The target is a tail assembly chaperone, or possibly one domain of it.

Target sequence: MKLSIDSLKKAGAFSGDLVKRTVSWSQNGEDFEVEVFIRPLSYKAVEDVKAGEATSAKRIADHIRNEDGTAVFTVEDITGEADPERGPLGLSLSSALMMVINEVTFGGKKKKS

Its binding site is mostly helical, with nonpolar residues such as Leu41, Val49, Met98, Met99 and Phe106 alongside polar Ser56, Arg59, His63 and Asn102. The starting design, an 89-residue minibinder, meets this surface with its first helix.

Starting sequence: DILAAFRLAFYSELYTLFILVIGADDEEIEKRVEKVKEKLENILKKLKKLIKDSSKDEKEKKKEIKKLEKEYEKELKELEEVKEELKAQ

Predicted starting complex, target first:
């Protein structure tokens, strides 16, 4: 058995629970729409909350996936540390991503009369 | 953009609280969180309508936005209280 972070990502160890969603946002008067794949709540996400280390950037990077299970964003992509010229991910898209992440992750608790 | 900032903060805090509630499996706490979530969603609806209201000038809008921010902060404090109660267990 070849156990590594790369082999787990390539094998789609977490891909069996990916949920496809359409994310929409507006920026500079234009409307945008993309499809993303969202992986389920991870053990690390729970650990980060209990350690007081959870951030929106970590959550977006953790949950938002390509169809093959690889990450779309690094944390540094979202914070802007990856490319200071490009800067951080915009608030409109970031909020739309977090909204969809919550709906997928906790959606069974949204039911109302 | 202020709407986007409020939404990001709201969904981030809600994510944290739902993680903490999952392990507790406590229906009363879940109802408290849902109730605050509904109040915050209503505040976001009011903010959206206020931003688009053409019958008010920008000074009136800023005044009302400040009131909504205060209400929002109040409800966030309720969520912080729930979080502290869960940690005390």
């Amino acid at each position: 058995m070849k156990l590594s972070i790369d082999s787990l990502k390539k094998a789609g160890a977490f891909s069996g629970d990916l949920v496809k969603r359409t994310v929409s946002w507006s920026q500079n008067g234009e409307d945008f729409e993309v499809e993303v794949f969202i992986r389920p709540l991870s053990y690390k996400a729970v650990e980060d909350v209990k350690a007081g280390e959870a951030t929106s950037a970590k959550r977006i990077a953790d949950h938002i996936r390509n169809e093959d299970g690889t990450a779309v964003f690094t944390v540094e992509d979202i914070t802007g540390e990856a490319d200071p010229e490009r800067g951080p991910l915009g608030l409109s898209l970031s909020s739309a991503l977090m909204m969809v992440i919550n709906e997928v992750t906790f959606g069974g608790k949204k039911k109302k009369s | 953009d202020i709407l986007a900032a409020f939404r990001l903060a709201f969904y981030s805090e809600l994510y944290t609280l739902f993680i903490l509630v999952i392990g507790a499996d406590d229906e009363e706490i879940e109802k408290r969180v849902e109730k605050v979530k509904e109040k915050l969603e209503n505040i976001l609806k009011k903010l959206k309508k206020l931003i688009k209201d053409s019958s008010k000038d920008e000074k009136e809008k800023k005044k009302e936005i400040k009131k909504l921010e205060k209400e929002y902060e109040k409800e966030l404090k309720e969520l912080e209280e729930v979080k502290e109660e869960l940690k005390a267990q």

All structures and effects on binding come from a prediction model, so they are plausible estimates rather than measurements. Each round makes replacements in the current lead, the best binder so far.

## Round 1

Replacing tyrosine 11 with phenylalanine and tyrosine 15 with valine ranks far worse than the start. Binder Tyr11 originally rests on target Met98 and Met99, while binder Tyr15 lies among target Leu41, Arg59, Met98, Ile101 and Phe106 and hydrogen-bonds to His63. The variant cannot be placed reliably, and neither replacement can be blamed alone.

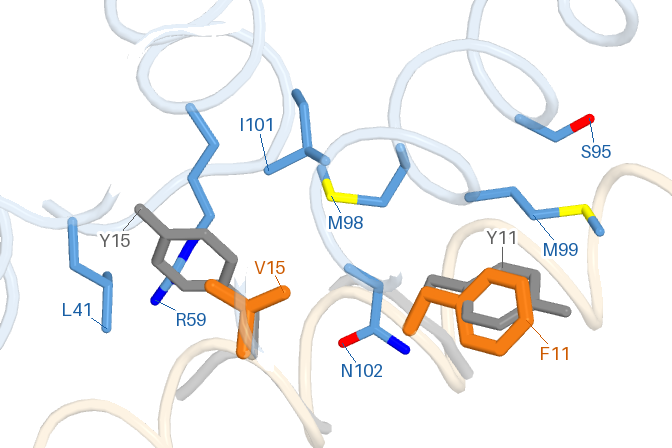
Tyrosine 11 to phenylalanine and tyrosine 15 to valine, with old side chains gray, new ones orange and target residues, including Arg59 and Met98, blue. Dashes in these pictures mark polar contacts in a single prediction; the text goes by what most predictions agree on, which may be fewer bonds.

## Round 2

Tyrosine 11 to tryptophan, phenylalanine 18 to isoleucine and isoleucine 19 to valine together rank lower. Binder Trp11 keeps the tyrosine's contacts and Ile18 still touches target Phe106, but binder positions 15, 19 and 22 all lose that ring. Thinner packing around it may explain the decline.

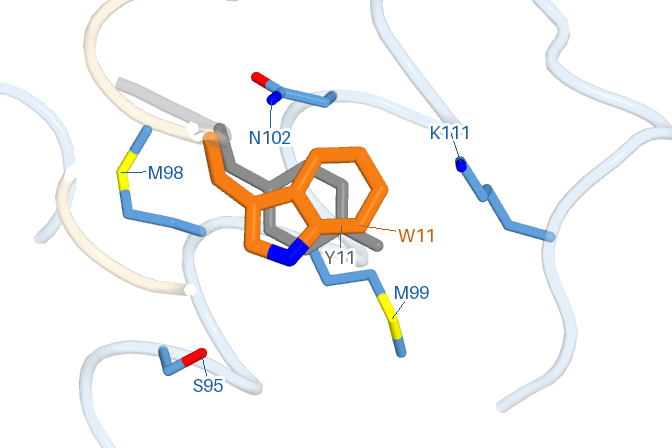
Tyrosine 11 to tryptophan, beside target Met98, Met99 and Asn102.

## Round 3

Phenylalanine 18 to methionine gives a predicted gain and becomes the current lead. Both side chains contact target Phe106, and binder Tyr15 adds a backbone hydrogen bond with target Asn102. The flexible methionine may let the helix settle more comfortably.

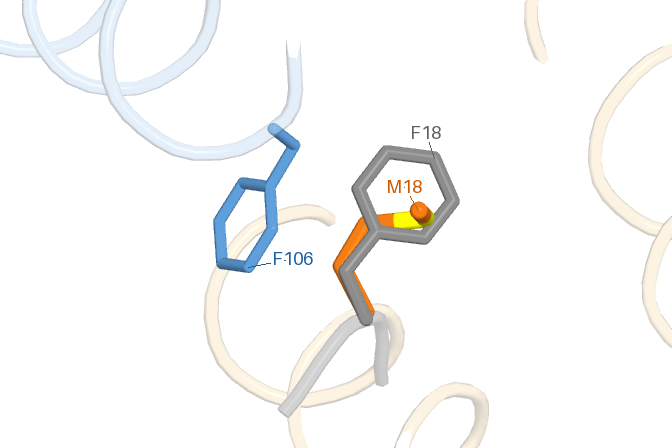
Phenylalanine 18 to methionine, beside target Phe106.

## Round 4

On its own, tyrosine 11 to phenylalanine ranks worse. The ring still lies on target Met98 and Met99 but stops packing against Asn102, and binder Tyr15 loses its contact with target Ala45 and its backbone bond with Asn102. The missing hydroxyl apparently helps seat this stretch of helix.

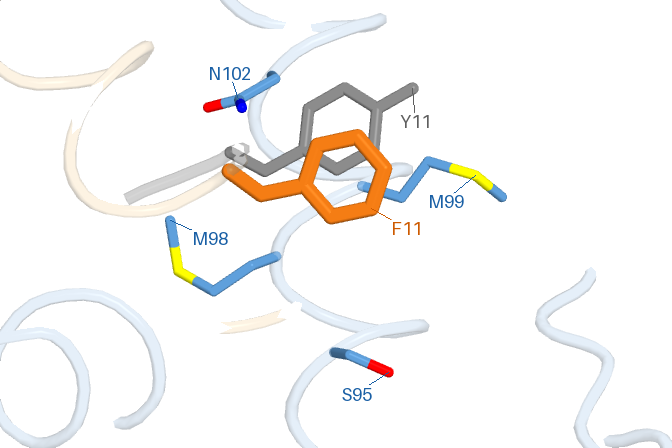
Tyrosine 11 to phenylalanine, with target Met98, Met99 and Asn102.

## Round 5

Serine 12 to aspartate with tyrosine 72 to lysine is predicted to stabilize the complex, and both are carried forward. Like the serine, binder Asp12 hydrogen-bonds with target Ser56 and Arg59, but its negative charge adds a salt bridge to the arginine. Binder Arg7 also gains a hydrogen bond to target Ser95. Position 72, in the binder's third helix, has no lasting target contact, so the salt bridge is the likelier cause, though it is not tested separately.

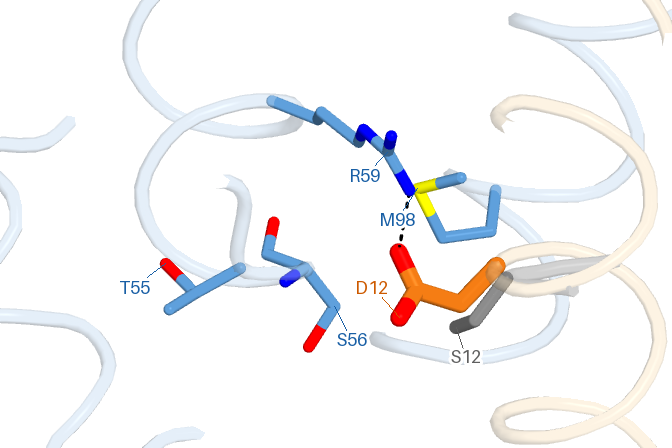
Serine 12 to aspartate, near target Ser56 and Arg59.

## Round 6

A large predicted loss follows aspartate 1 to serine, tyrosine 11 to arginine and glutamate 38 to glutamine. No dependable binding arrangement emerges. In the current lead, Asp1 only grazes the target and Glu38 makes no regular contact, so suspicion falls on placing a charged arginine against target Met98 and Met99.

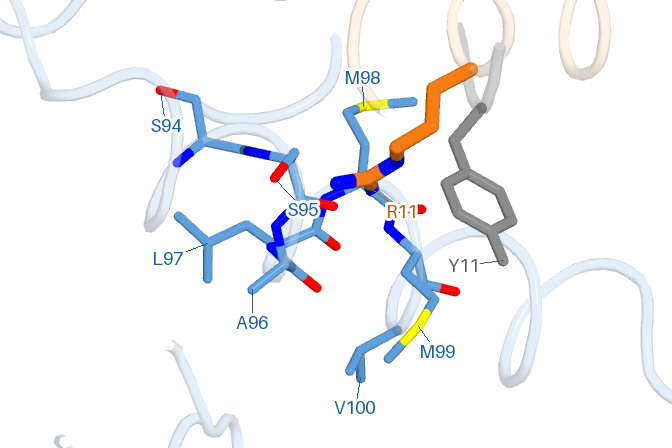
Tyrosine 11 to arginine, overlaid on the earlier design's pose near target Met98 and Met99.

## Round 7

Tyrosine 15 to glutamine with methionine 18 to alanine ranks far lower. Binder Gln15 hydrogen-bonds to target Asn102 and Thr105 but gives up the His63 bond and most of the ring's packing, while binder Ala18 still touches target Phe106. The new polar contacts seem a poor substitute for an aromatic ring in this largely nonpolar pocket.

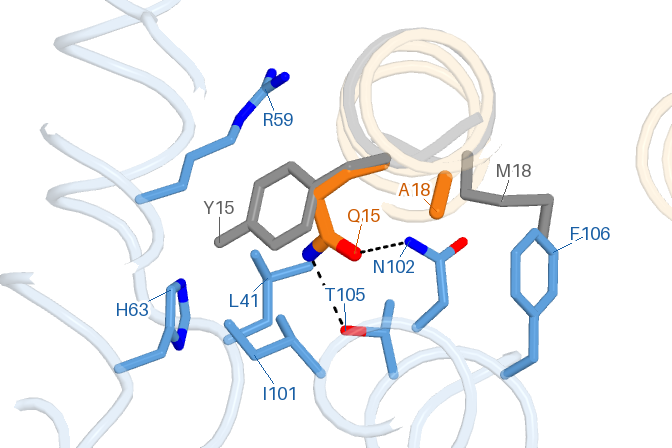
Tyrosine 15 to glutamine and methionine 18 to alanine, with target His63, Asn102, Thr105 and Phe106.

## Round 8

Combining alanine 5 to glutamate, tyrosine 11 to leucine and glutamate 34 to lysine is predicted to destabilize the complex greatly. Binder positions 5 and 34 have little or no target contact before or after. Binder Leu11 still reaches target Met98 and Met99, but target Asn102 loses both its packing with this position and its backbone bond with binder Tyr15. Hydrophobicity alone may be insufficient at position 11.

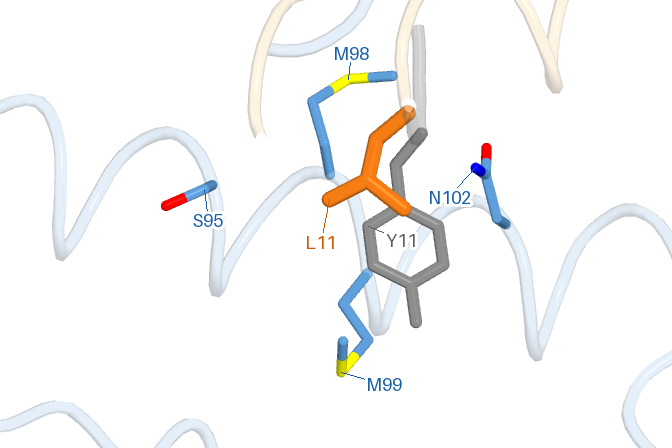
Tyrosine 11 to leucine, beside target Ser95, Met98, Met99 and Asn102.

## Round 9

Tyrosine 11 to proline ranks far worse, and the binder has no reliable placement. Proline removes the aromatic ring that covers target Met98 and Met99. It also lacks the backbone amide hydrogen that a helix relies on, so it probably distorts the binding helix.

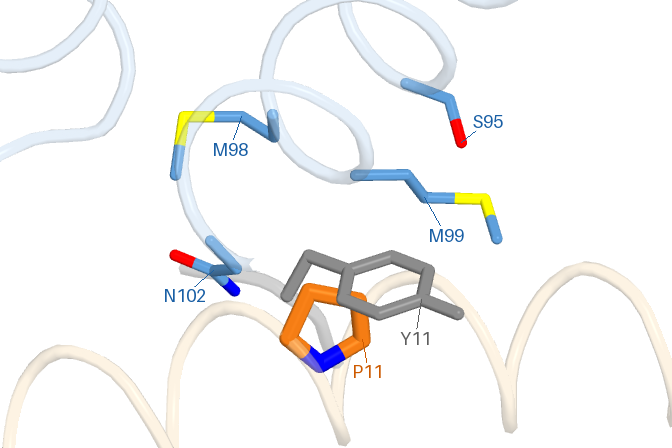
Tyrosine 11 to proline, near target Met98 and Met99.

## Round 10

Lysine 35 to glutamate leaves the ranking about level and is not kept. Neither side chain, on the binder's second helix, engages the target consistently, which fits the indifference to charge reversal.

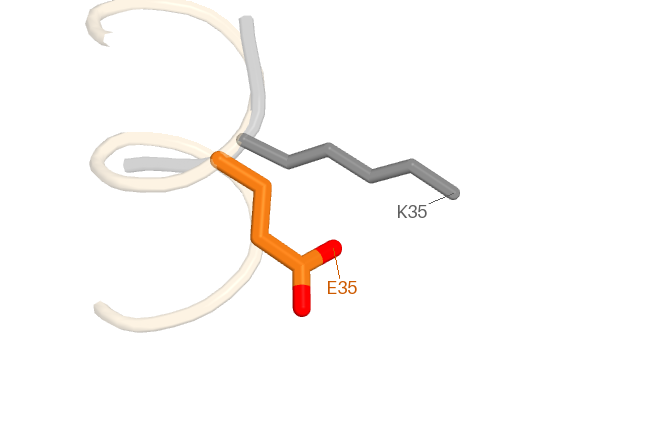
Lysine 35 to glutamate, with no target residue near enough to show.

## Round 11

Methionine 18 to asparagine makes little predicted difference, so the current lead stands. The smaller, polar side chain still meets target Phe106, suggesting that this position does not need a large hydrophobic group.

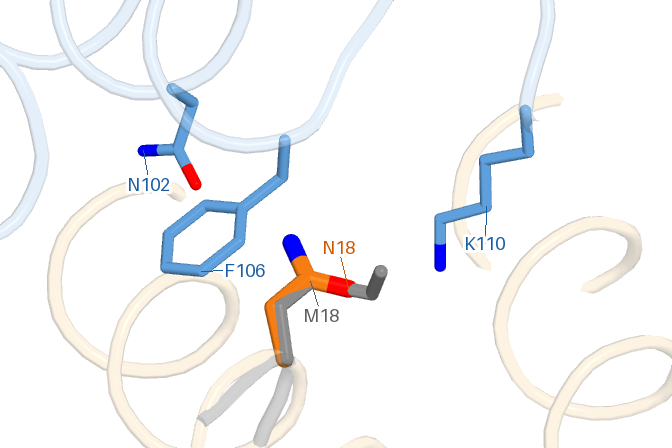
Methionine 18 to asparagine, with target Asn102, Phe106 and Lys110.

## Round 12

Methionine 18 to valine with isoleucine 19 to leucine brings a large predicted loss. Binder Val18 retains target Phe106, but binder Leu19 loses target Ala45, Val46 and Val49, keeping only Leu41 and Phe106. Binder Arg7 also leaves target Ser95. Leucine matches isoleucine in size, so shape may matter here, although valine's weak helix preference could contribute.

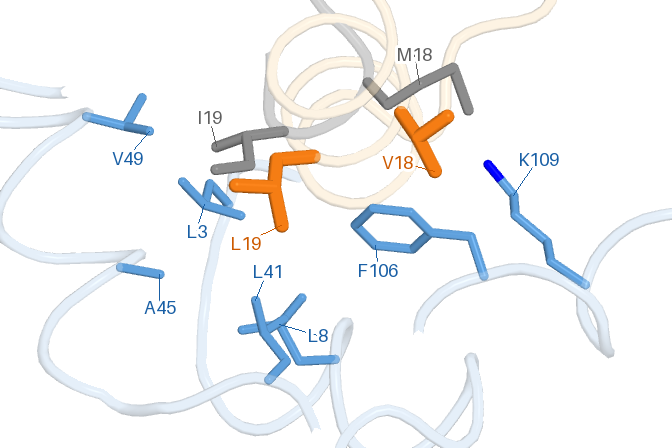
Isoleucine 19 to leucine and methionine 18 to valine, near target Leu41, Ala45, Val49 and Phe106.

## Round 13

With lysine 52 to glutamate, the design ranks about the same and is not adopted. Binder Lys52, on the second helix, only brushes target Ser26, and losing that marginal contact appears to cost little.

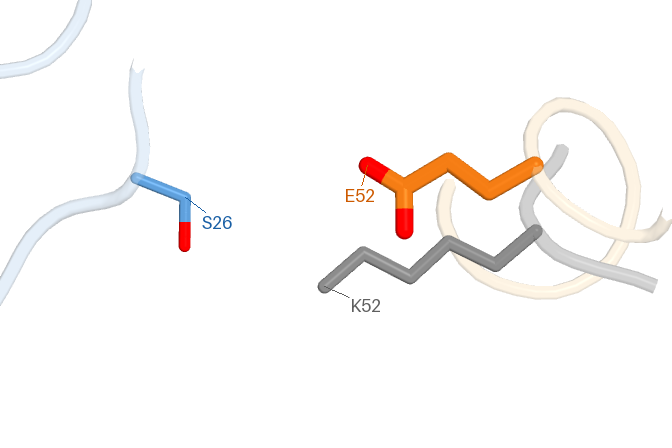
Lysine 52 to glutamate, near target Ser26.

## Round 14

Alanine 4 to valine, tyrosine 11 to histidine and lysine 37 to glutamine together rank far lower. Binder Val4 adds contact with target Ser92, and binder Gln37 stays off the interface. Binder His11 keeps target Met98 and Met99 and trades packing on Asn102 for another hydrogen bond. However, the bonds from binder Arg7 to target Ser95 and binder Tyr15 to target Asn102 disappear. The smaller, more polar ring may fit less well, but the contacts only partly explain so large a drop.

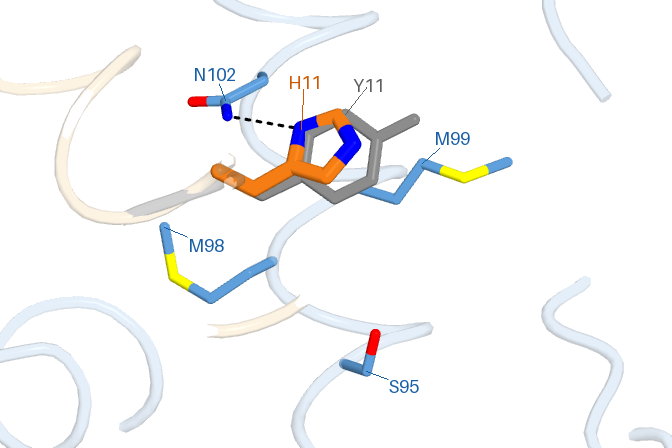
Tyrosine 11 to histidine, beside target Met98, Met99 and Asn102.

## Round 15

Alanine 5 to proline, isoleucine 19 to serine and glutamate 41 to aspartate are predicted to destabilize the complex severely. Of the nonpolar patch that the isoleucine covers, binder Ser19 reaches only target Val49. Binder Pro5 touches target Leu91 but may strain the first helix, while binder Asp41 makes no lasting contact. Lost packing and helix strain could both contribute.

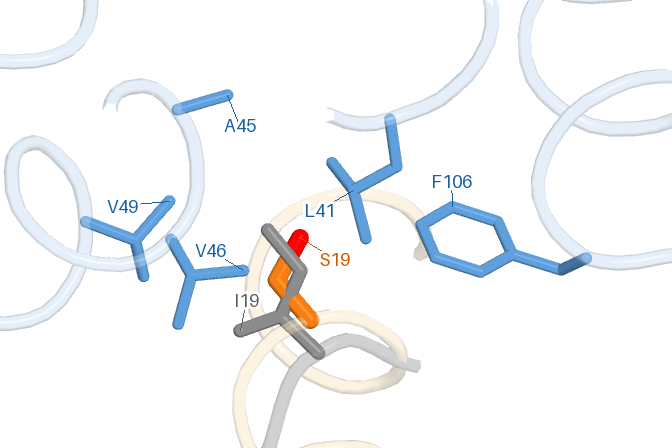
Isoleucine 19 to serine, with target Leu41, Ala45, Val46, Val49 and Phe106.

## Round 16

Tyrosine 15 to glutamate ranks far worse. Binder Glu15 forms a salt bridge with target Arg59 and still hydrogen-bonds to His63, yet loses target Leu41, Ala45, Met98 and Ile101. This single replacement suggests that the ring's broad packing is worth more than an added charge pair.

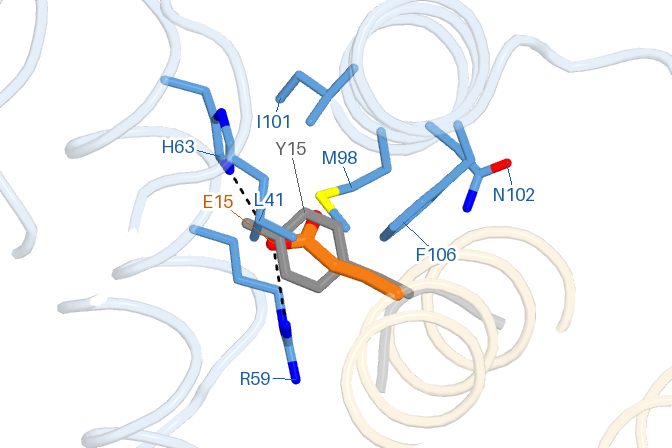
Tyrosine 15 to glutamate, among target Leu41, Arg59, His63, Met98 and Ile101.

## Round 17

Arginine 7 to serine is predicted to be roughly neutral and is not retained. Binder Arg7 lies against target Ser95 and hydrogen-bonds to it, whereas the serine hardly reaches it. That interaction therefore appears dispensable.

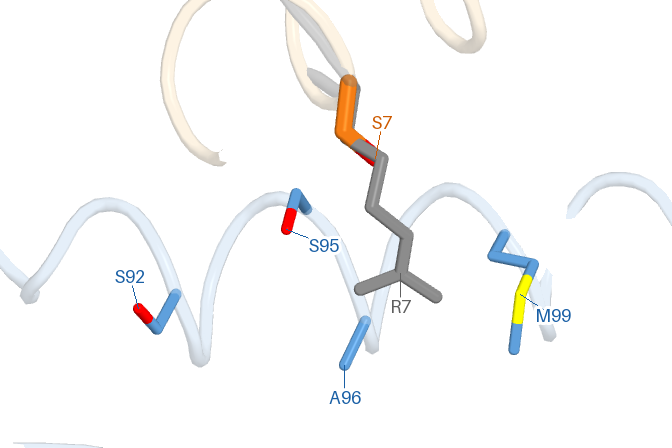
Arginine 7 to serine, near target Ser92, Ser95 and Met99.

## Round 18

Methionine 18 to asparagine, lysine 35 to glutamate and isoleucine 43 to valine together rank higher and become the current lead. Binder Asn18 keeps target Phe106, and positions 35 and 43, on the binder's second helix, make no regular target contact. Binder Arg7 loses target Ser95, and binder Tyr11 stops packing against target Asn102, so the contacts do not explain the gain. The first two replacements are neutral singly, which points to Val43 or a combined effect.

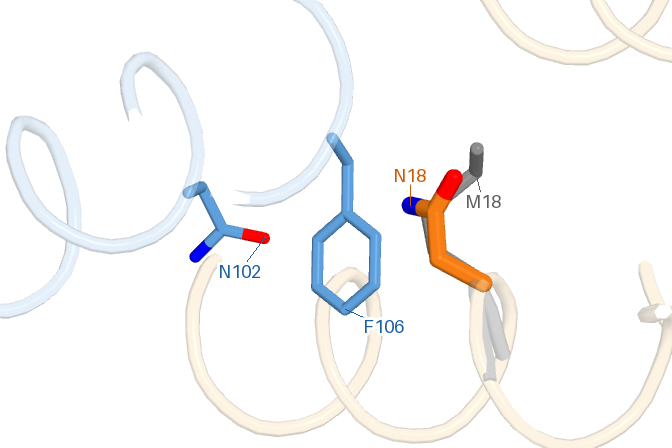
Methionine 18 to asparagine, beside target Asn102 and Phe106.

## Round 19

Alanine 9 to asparagine with threonine 16 to isoleucine produces a large predicted loss. Binder position 9 stays clear of the target. Binder Ile16 touches target Arg59 but cannot supply threonine's hydrogen bond, and binder Tyr15 gains target Val49 while losing Leu41 and its backbone bond with Asn102. Removing a polar partner of the arginine is a plausible cause, though Asn9 may share the blame.

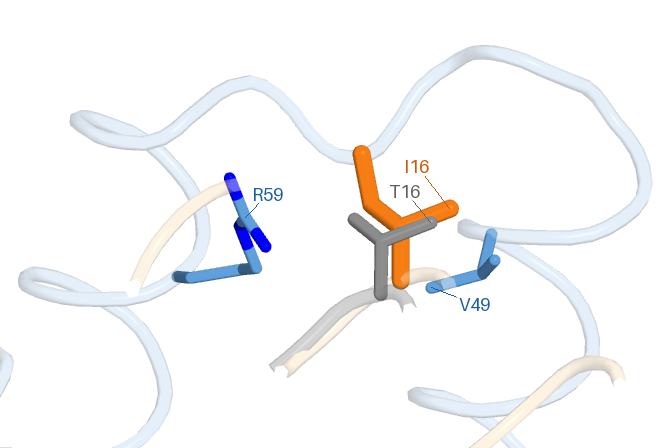
Threonine 16 to isoleucine, near target Val49 and Arg59.

## The resulting design

The overall best is the design from round 18, which ranks far better than the start and has a confidently predicted interface. It carries serine 12 to aspartate, phenylalanine 18 to asparagine, lysine 35 to glutamate, isoleucine 43 to valine and tyrosine 72 to lysine.

Final sequence: DILAAFRLAFYDELYTLNILVIGADDEEIEKRVEEVKEKLENVLKKLKKLIKDSSKDEKEKKKEIKKLEKEKEKELKELEEVKEELKAQ

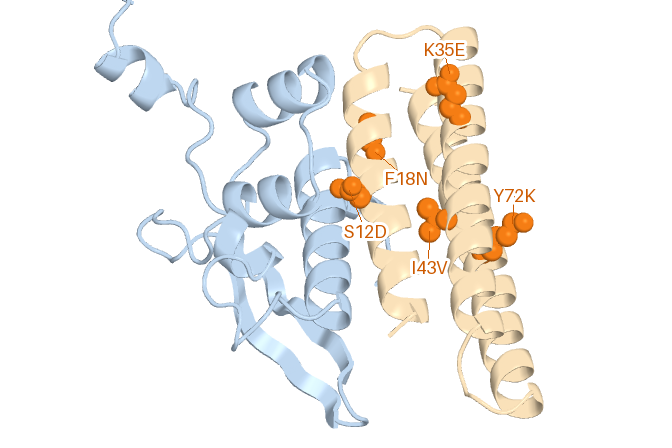
The whole final complex, with the target pale blue, the binder pale orange and side chains that differ from the start as orange spheres.

The predictions favor an interface carried by the binder's first helix. They prefer tyrosine at position 11, over target Met98 and Met99, and at position 15, where it combines broad packing with a hydrogen bond to target His63. Evidence from combined replacements supports isoleucine at 19 for the patch around target Leu41 and Val49, and aspartate at 12 and threonine at 16 as polar partners for target Arg59. Binder Ala4, Leu8 and Leu20 extend the nonpolar face, though the leucines are untested.

Binder position 18 accepts methionine or asparagine, and positions 7, 35 and 52 tolerate the replacements tried. The predictions disfavor replacing either interface tyrosine, shrinking or reshaping Ile19, putting proline in the binding helix, and giving up nonpolar packing for an extra hydrogen bond or salt bridge.